# Mutating a nanobody against a SnoaL-like protein

The target is a SnoaL-like domain-containing protein from Actinomycetota.

Target sequence: MKFDKTDEFAADWKSMPIDHRRIFRSLMPVFNAACAAYISDSGRQWPASLRVKPMINTNGLWEMTWSFSGPDGRATFEFVQIDGETAVRWRRIGRHGIYQNP

Starting nanobody, numbered sequentially rather than by an antibody scheme: QVQLVESGGGLVQPGGSLRLSCAASGFPLHLAYYGWFRQDPGKEREFVAALHPGGGSAAYADSVKGRFTISRDNAKNTLYLQMNNPKPEDTAVYYCARISYLSSDGSTVKVDYWGQGTQVTVSS

Modelled complex:
Amino acid sequence: MKFDKTDEFAADWKSMPIDHRRIFRSLMPVFNAACAAYISDSGRQWPASLRVKPMINTNGLWEMTWSFSGPDGRATFEFVQIDGETAVRWRRIGRHGIYQNP
Amino acid sequence: QVQLVESGGGLVQPGGSLRLSCAASGFPLHLAYYGWFRQDPGKEREFVAALHPGGGSAAYADSVKGRFTISRDNAKNTLYLQMNNPKPEDTAVYYCARISYLSSDGSTVKVDYWGQGTQVTVSS
């Protein structure tokens, strides 16, 4: 599955500890499989461990939440078209503070 | 390519009902924020209702709350607007839209894709 990222996500990523980056990367195989299934079938459920949901009072933004061995990590994303295929664009990653500008 | 095609517009009497449909193609409705807008000639388009992705909670303009209901059928990829008890001031062209941004007070909107519109006329 194709993906994209914002400049804000790239900056957020650089500011994260290496072990937090490693945890996020470890989630990507499960996220990518679940995301592809959900894109094709609205009845497919997301794994409970990823806590994926649409963001209320936003305009098509989604969030994923997980644990960094303590405080929760969070990322925001949206669905986009890349080369005619539905794909994910990651917007922000970090902790709760990203919700001020998701 | 995303396409949105509205239908179901027409003439309706005050106090009656009308259901608008928006057939979407090129992008699943359950992945993004979709809604209805309306426009009088010479005015800007105004927000009517929107349906959140996923579980599908709805938002409404104050002027239509309690009278209009937004819904979708994910299997048909079709968005609906049920217009109950319409009033003459509801006369407008109604547009289906994929919304990329809507401020909390509704004053700022950015739309990725618009439909072509369907005319609703409520007789006075």

All structures and outcomes here are computed predictions, and none has been measured.

## 1. Phe27→Leu + Pro28→Leu + Leu31→Phe + Arg98→Lys

In the binder's CDR1, Phe27 rests on target Phe79 and Gln81, and Pro28 grazes target Ile39 and Thr86. Leu31 nestles against target Tyr38, Ile39 and Phe79, with a backbone hydrogen bond to Trp62. In CDR3, Arg98 hydrogen-bonds to the backbone of target Phe79.

The modelled interface deteriorates sharply, and the starting design remains the incumbent. No reliable binding mode emerges. Shrinking residue 27 while enlarging residue 31 may spoil the fit around target Phe79, but no mutation is tested separately.

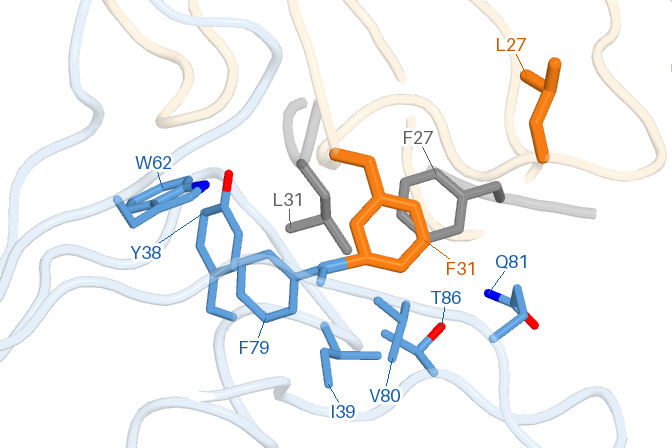
Leu31→Phe and Phe27→Leu, with old side chains in gray, new ones in orange, and target residues including Tyr38, Ile39, Trp62 and Phe79 in blue. These views use one predicted model apiece and draw its polar contacts as dashes; the text follows the consensus of the predictions, so the two can differ.

## 2. Pro28→Glu

Binder Pro28, in light contact with target Ile39 and Thr86, becomes an acidic residue.

Predicted affinity is lower, so proline stays. The binder can no longer be placed with confidence. A carboxylate may be a poor neighbor for hydrophobic Ile39, although there is no dependable structure to check this against.

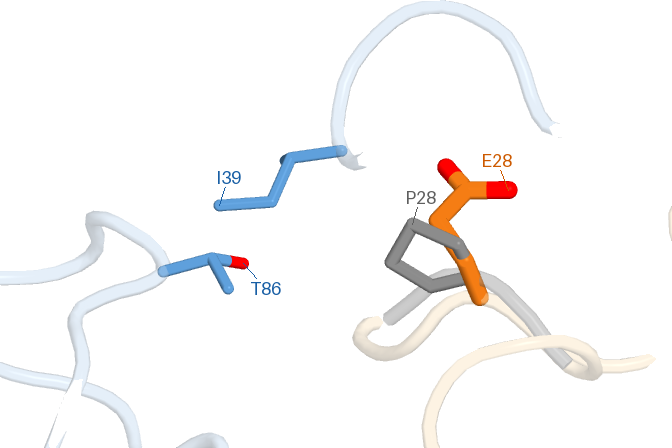
Pro28→Glu beside target Ile39 and Thr86.

## 3. Ser100→Arg

Ser100 in the binder's CDR3 only brushes target Asn59. Its replacement is long and positively charged.

The mutation is computed to be favorable, and this design becomes the incumbent. Arg100 also just brushes Asn59, while binder His52 loses its packing against target Ile56. These contacts do not explain the gain.

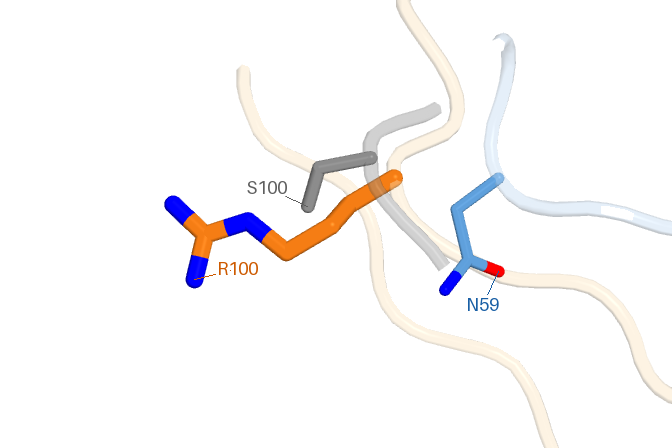
Ser100→Arg beside target Asn59.

## 4. Pro28→Gln + Tyr33→Asn + Pro53→Ala + Asp105→Ser

In CDR1, Pro28 skims target Ile39 and Thr86, and Tyr33 skims target Gly60. Pro53 in CDR2 sits against target Pro54 and Trp62. Asp105 in CDR3 has no consistent partner.

Predicted affinity is essentially unchanged, and the incumbent stays. Gln28 lightly touches target Ile39, Asn33 does the same at target Thr58 and Gly60, and Ser105 remains free. Ala53 keeps both of proline's partners, suggesting that a small nonpolar side chain can suffice there.

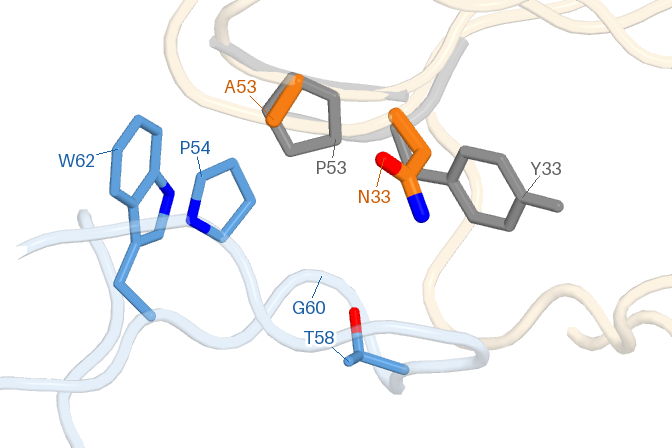
Pro53→Ala and Tyr33→Asn with target Pro54, Thr58, Gly60 and Trp62.

## 5. Ile99→Gln

Ile99, a CDR3 residue with no stable target contact, gives way to a polar amide.

This design is inferior by the score and is set aside. Gln99 finds no steady partner either, so the contacts offer no explanation. An indirect effect on loop shape, dependent on the neighboring residues, is possible.

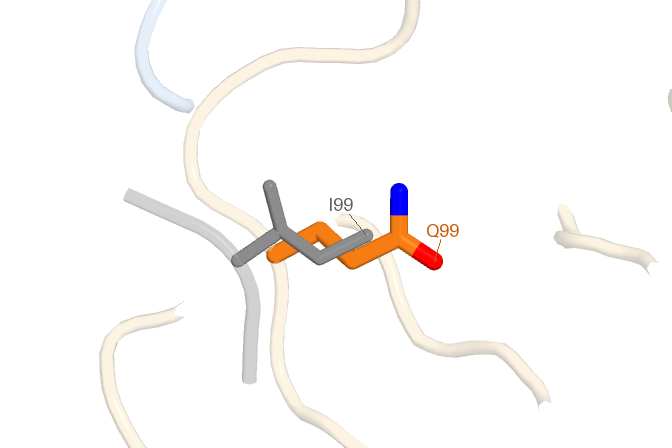
Ile99→Gln, with no target residue near enough to be drawn.

## 6. Pro28→Lys + Tyr33→Asn + Arg98→Asp + Ser107→Arg

In the incumbent, binder Pro28 has only glancing contact with target Ile39 and Thr86, as does Tyr33 with target Gly60 and Arg98 with target Phe79. Ser107 in CDR3 has no regular partner.

The modelled interface improves, and all four mutations are carried forward. Lys28 packs against target Ile39, plausibly through the hydrocarbon part of its side chain. Asn33 grazes target Asn59 and Gly60, while Asp98 and Arg107 make no lasting contact. Binder Arg100 gains a hydrogen bond to the backbone of target Phe79, which Arg98 bonded in the starting design. Replacing Arg98 may make room for Arg100, though the gain belongs to the whole set.

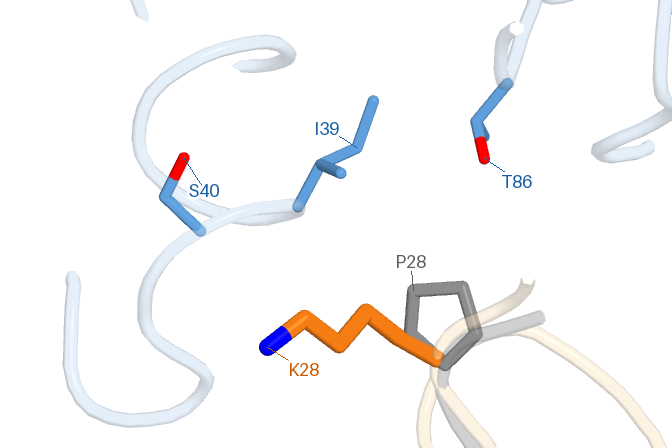
Pro28→Lys with target Ile39, Ser40 and Thr86.

## 7. Leu31→Phe + His52→Arg + Leu102→Phe

Binder Leu31 lies against target Tyr38, Ile39 and Phe79 and bonds through its backbone to Trp62. His52 in CDR2 currently has no steady partner. The backbone of Leu102 in CDR3 hydrogen-bonds to target Asn59.

Predicted affinity is much lower, and the incumbent holds. The model settles on no trustworthy arrangement. Leu31→Phe also appears in design 1, hinting that an aromatic ring is too bulky for this hydrophobic patch, but both designs carry other mutations.

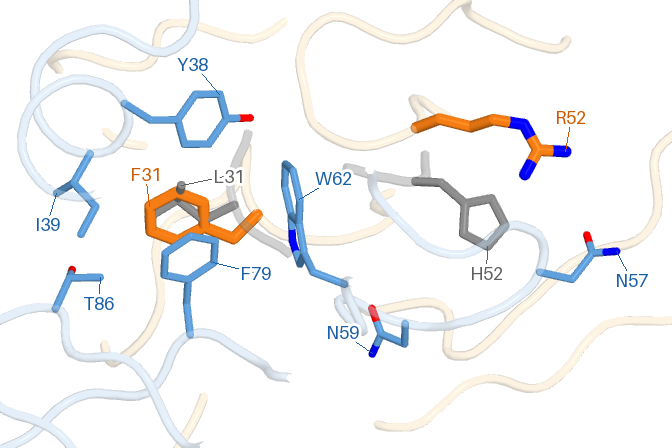
Leu31→Phe and His52→Arg with target residues including Tyr38, Ile39, Asn57, Asn59, Trp62 and Phe79.

## 8. Gly26→Ser + Ile99→Phe + Tyr101→Pro

Gly26 in CDR1 makes a backbone hydrogen bond to target Gln81. In CDR3, Ile99 and Tyr101 each lie at the edge of target Asn59.

The combination is computed to be strongly unfavorable and is dropped. Its placement on the target is uncertain. Losing a glycine and adding a proline both restrict the backbone, so either loop may be distorted, and the bulk of Phe99 could also contribute.

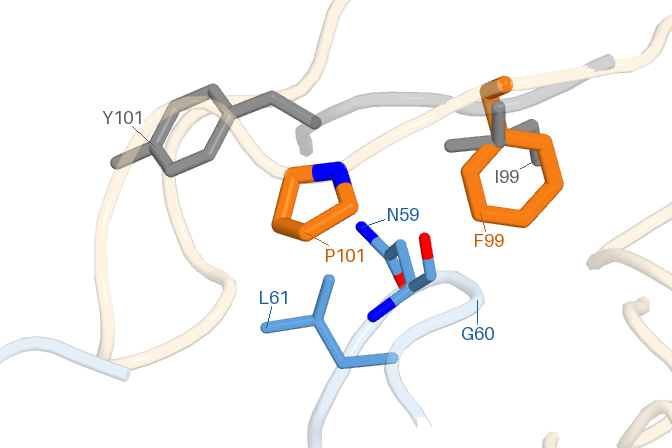
Tyr101→Pro and Ile99→Phe with target Asn59, Gly60 and Leu61.

## 9. Ile99→Gln + Tyr101→Gln + Ser104→Gly

All three mutations fall in CDR3, where Ile99 and Tyr101 make marginal contact with target Asn59 and Ser104 has no stable partner.

The design is superior by the score and becomes the incumbent. Gln99 packs against Asn59, while Gln101 and Gly104 have no steady contacts. Binder Asn33 gains a hydrogen bond to the backbone of target Thr58 and packing against Gly60, and binder His52 returns to target Ile56. In exchange, binder Pro53 gives up packing against target Gly60, and binder Leu102 loses its bond to Asn59.

The binder appears to resettle around this target loop, whose polar groups suit amides. Ile99→Gln alone is unfavorable in design 5, so its effect probably depends on context, or the other mutations outweigh it.

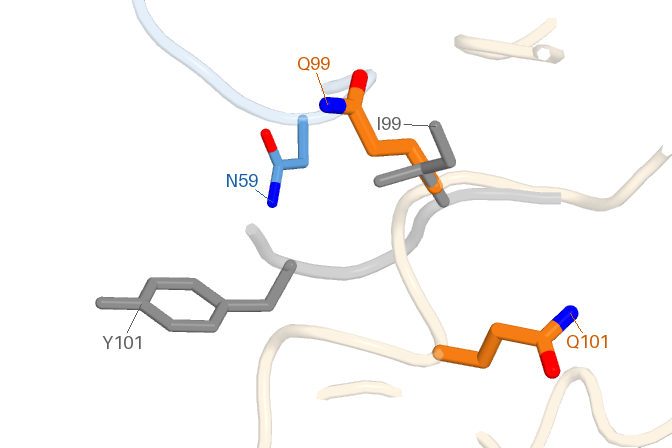
Ile99→Gln and Tyr101→Gln with target Asn59.

## 10. Leu31→Met + Gly54→Leu + Arg100→Gly + Val109→Ala

Binder Leu31 occupies the target's Tyr38, Ile39 and Phe79 patch, and Gly54 in CDR2 grazes target Pro54. Arg100 now has a salt bridge to target Glu78, along with packing against Asn59 and its bond to the Phe79 backbone. Val109 in CDR3 leans on target Val80 and Arg89.

The modelled interface deteriorates greatly, and nothing is kept. No credible pose results. Removing the arginine and trimming the valine probably strip away useful contacts, though the other mutations may share the blame.

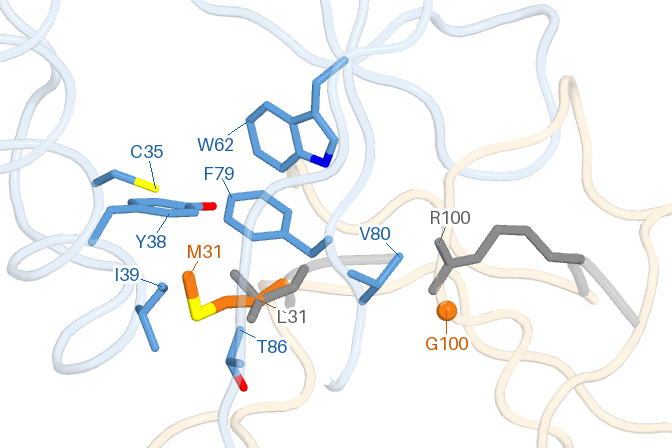
Leu31→Met and Arg100→Gly, with the variant laid onto the earlier pose, among target residues including Tyr38, Ile39, Trp62 and Phe79.

## 11. Thr108→Val

Thr108 in CDR3 lightly touches target Glu78, Arg89 and Arg91. Valine exchanges its hydroxyl for a methyl group.

The design is about level by the score, so threonine stays. Val108 has no persistent contact, and binder Arg107 loses a hydrogen bond to target Asn101. Neither that bond nor the hydroxyl seems essential.

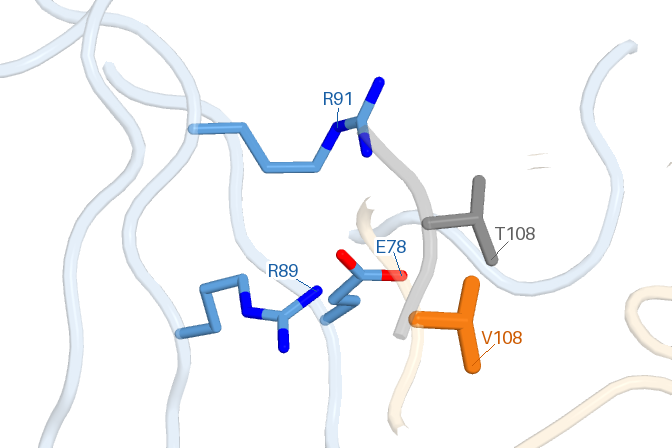
Thr108→Val with target Glu78, Arg89 and Arg91.

## 12. Gln99→Leu

Binder Gln99, which rests against target Asn59, becomes a nonpolar residue of similar size.

Predicted affinity hardly moves, and the incumbent is retained. Leu99 only skims Asn59, and binder Arg107 loses its backbone hydrogen bond to target Arg89. The amide at position 99 therefore looks dispensable in this background.

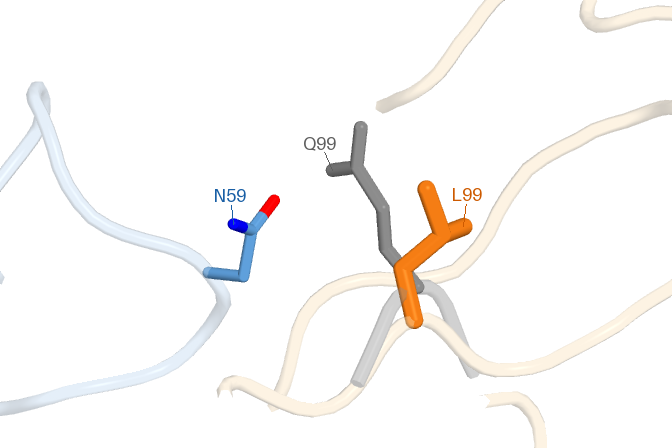
Gln99→Leu beside target Asn59.

## 13. Arg100→Ile

Binder Arg100 pairs with target Glu78, hydrogen-bonds to the Phe79 backbone and lies along Asn59. Isoleucine is shorter, branched and uncharged.

This single mutation is computed to be highly unfavorable, and arginine stays. Ile100 merely brushes target Thr58 and Asn59. Binder Pro53 trades target Pro54 for Gly60, and binder Leu102 regains its bond to Asn59. Binder Gln99 loses its packing there, and Arg107 loses a salt bridge to target Glu8. Arginine's reach and charge likely anchor CDR3, with effects well beyond position 100.

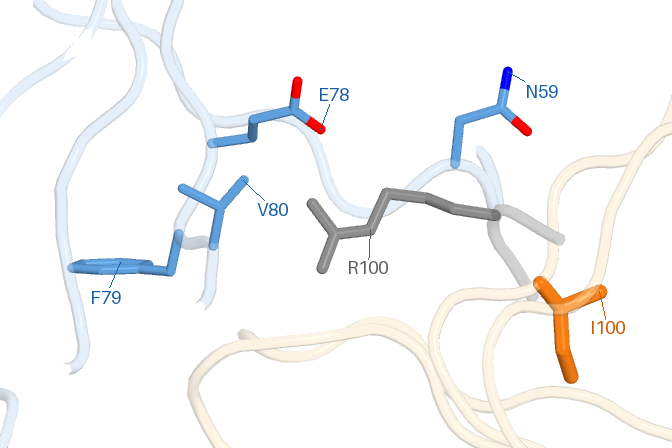
Arg100→Ile with target Asn59, Glu78, Phe79 and Val80.

## 14. Arg100→Pro

The same binder arginine, spanning target Asn59, Glu78 and Phe79, becomes proline.

The result is far inferior by the score and is discarded. Pro100 retains only a faint contact with Asn59, against which binder Gln101 now packs. Binder Val2, Asn33 and His52 lose their packing against target Gln81, Gly60 and Ile56, respectively. Like isoleucine, proline offers neither a charge nor a side-chain hydrogen bond donor, which is the likely common cause.

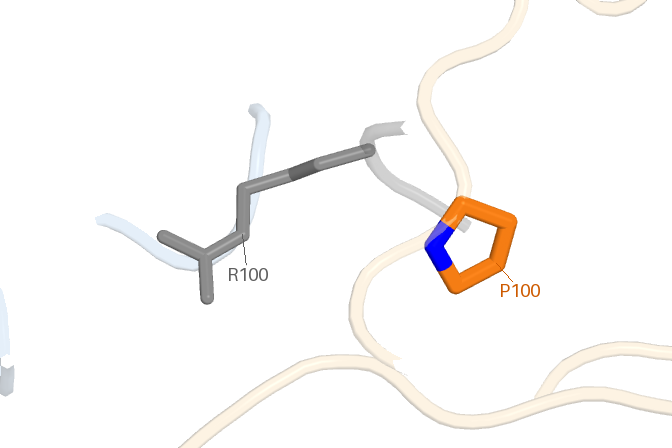
Arg100→Pro, with the old binder laid onto the new pose.

## 15. His30→Arg + Gln99→Ile + Asp105→Asn + Arg107→Ser

His30 in CDR1 packs against target Tyr38 and Ser42 and bonds to the Tyr38 backbone. Gln99 rests on target Asn59, and Asp105 grazes target Arg91. Arg107 packs and forms a salt bridge with target Glu8, and hydrogen-bonds to target Asn101 and the Pro102 backbone. It also bonds through its own backbone to target Arg89, while lying near the like charge of Arg91.

Predicted affinity is far lower, leaving the incumbent in place. The binding mode is unresolved. Serine probably cannot reach Arg107's partners, and arginine may not fit histidine's site, but these effects cannot be separated.

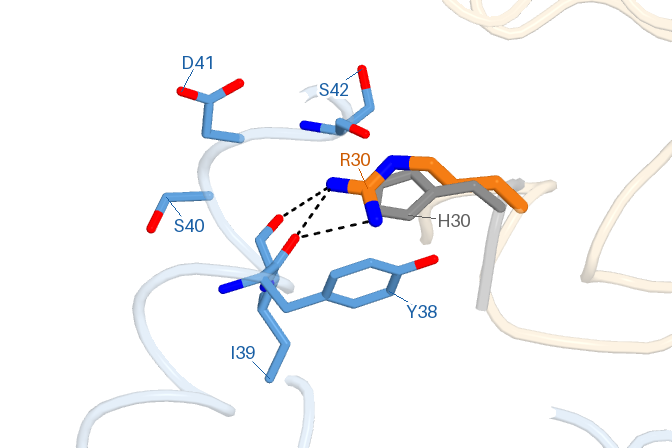
His30→Arg with target Tyr38, Ile39, Ser40, Asp41 and Ser42.

## 16. Gln99→Ile + Arg100→Ser + Arg107→Ser

Binder Gln99 contacts target Asn59. Arg100 engages target Asn59, Glu78 and Phe79, while Arg107 engages target Glu8, Arg89, Asn101 and Pro102.

The modelled interface deteriorates severely, and the incumbent stands. Ile99 and Ser107 have no steady partners, and Ser100 just reaches Asn59. Binder Gln101 gains packing against Asn59, but Asn33 loses its packing against target Asn59 and Gly60, as does His52 against target Ile56. Losing both salt bridges is a plausible cause, consistent with the single mutations at position 100.

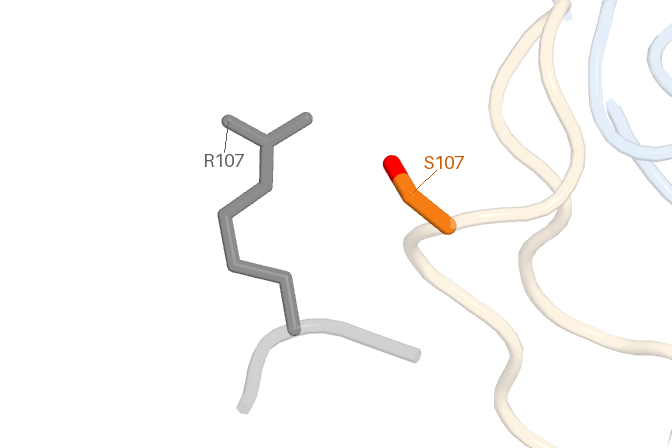
Arg107→Ser, with the old binder laid onto the new pose.

## 17. Lys28→Thr + Pro53→Ala + Arg100→Thr + Arg107→Ser

Binder Lys28 lies against target Ile39, and Pro53 against target Pro54 and Trp62. Arg100 and Arg107 hold their salt bridges to target Glu8 or Glu78, the former pairing with Glu78, along with nearby hydrogen bonds.

These mutations are computed to be very unfavorable and are not adopted. No well-defined complex is predicted. Since Pro53→Ala is tolerated within design 4, the missing arginines are likelier causes, with Lys28→Thr a possible contributor.

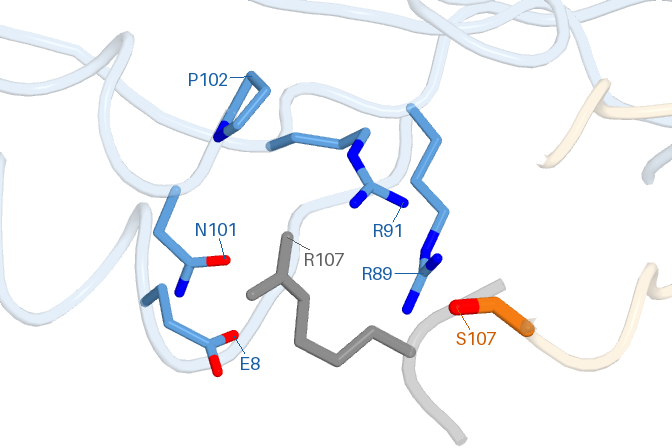
Arg107→Ser, with the variant laid onto the earlier pose, beside target Glu8, Arg89, Arg91, Asn101 and Pro102.

## The resulting design

Design 9 is the overall best, far superior by the score to the starting nanobody. It carries Pro28→Lys + Tyr33→Asn + Arg98→Asp + Ile99→Gln + Ser100→Arg + Tyr101→Gln + Ser104→Gly + Ser107→Arg, and its interface is predicted with confidence.

Final sequence: QVQLVESGGGLVQPGGSLRLSCAASGFKLHLANYGWFRQDPGKEREFVAALHPGGGSAAYADSVKGRFTISRDNAKNTLYLQMNNPKPEDTAVYYCADQRQLSGDGRTVKVDYWGQGTQVTVSS

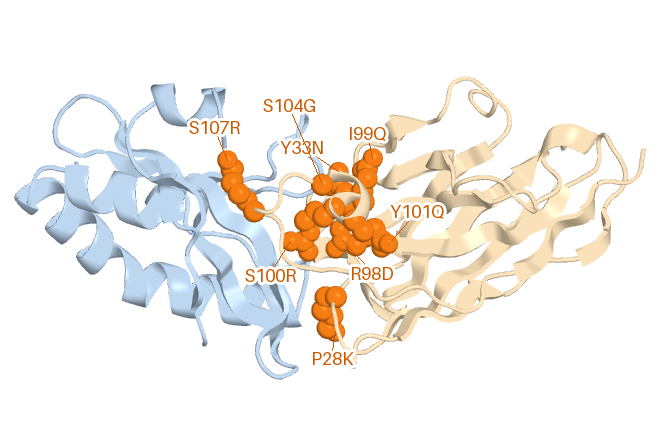
The whole final complex, with the target pale blue, the binder pale orange, and side chains that differ from the start as orange spheres.

## What this target wants from a binder

The predictions most clearly favor arginine at binder position 100, where a long cationic side chain can reach both target Glu78 and the Phe79 backbone. They also appear to favor Arg107, facing target Glu8 and the C-terminus, though it is never mutated alone. Nearby, nonpolar Val109 covers target Val80 and Arg89.

In CDR1, the favored designs keep aromatic Phe27 and aliphatic Leu31 around target Phe79, His30 against target Tyr38, and Gly26 bonded to target Gln81. The best adds Lys28 against target Ile39 and a small polar Asn33 at the target's Thr58 to Gly60 loop. Support for these choices comes from combined mutations. Binder His52, a compact residue at 53, and framework Val2 and Asn74 complete the modelled interface.

The predictions leave room for glutamine or leucine at binder position 99, and threonine or valine at 108. They argue against replacing Arg100 or placing glutamate at 28 and, less certainly, against replacing Leu31, shortening Arg107 or adding proline to CDR3.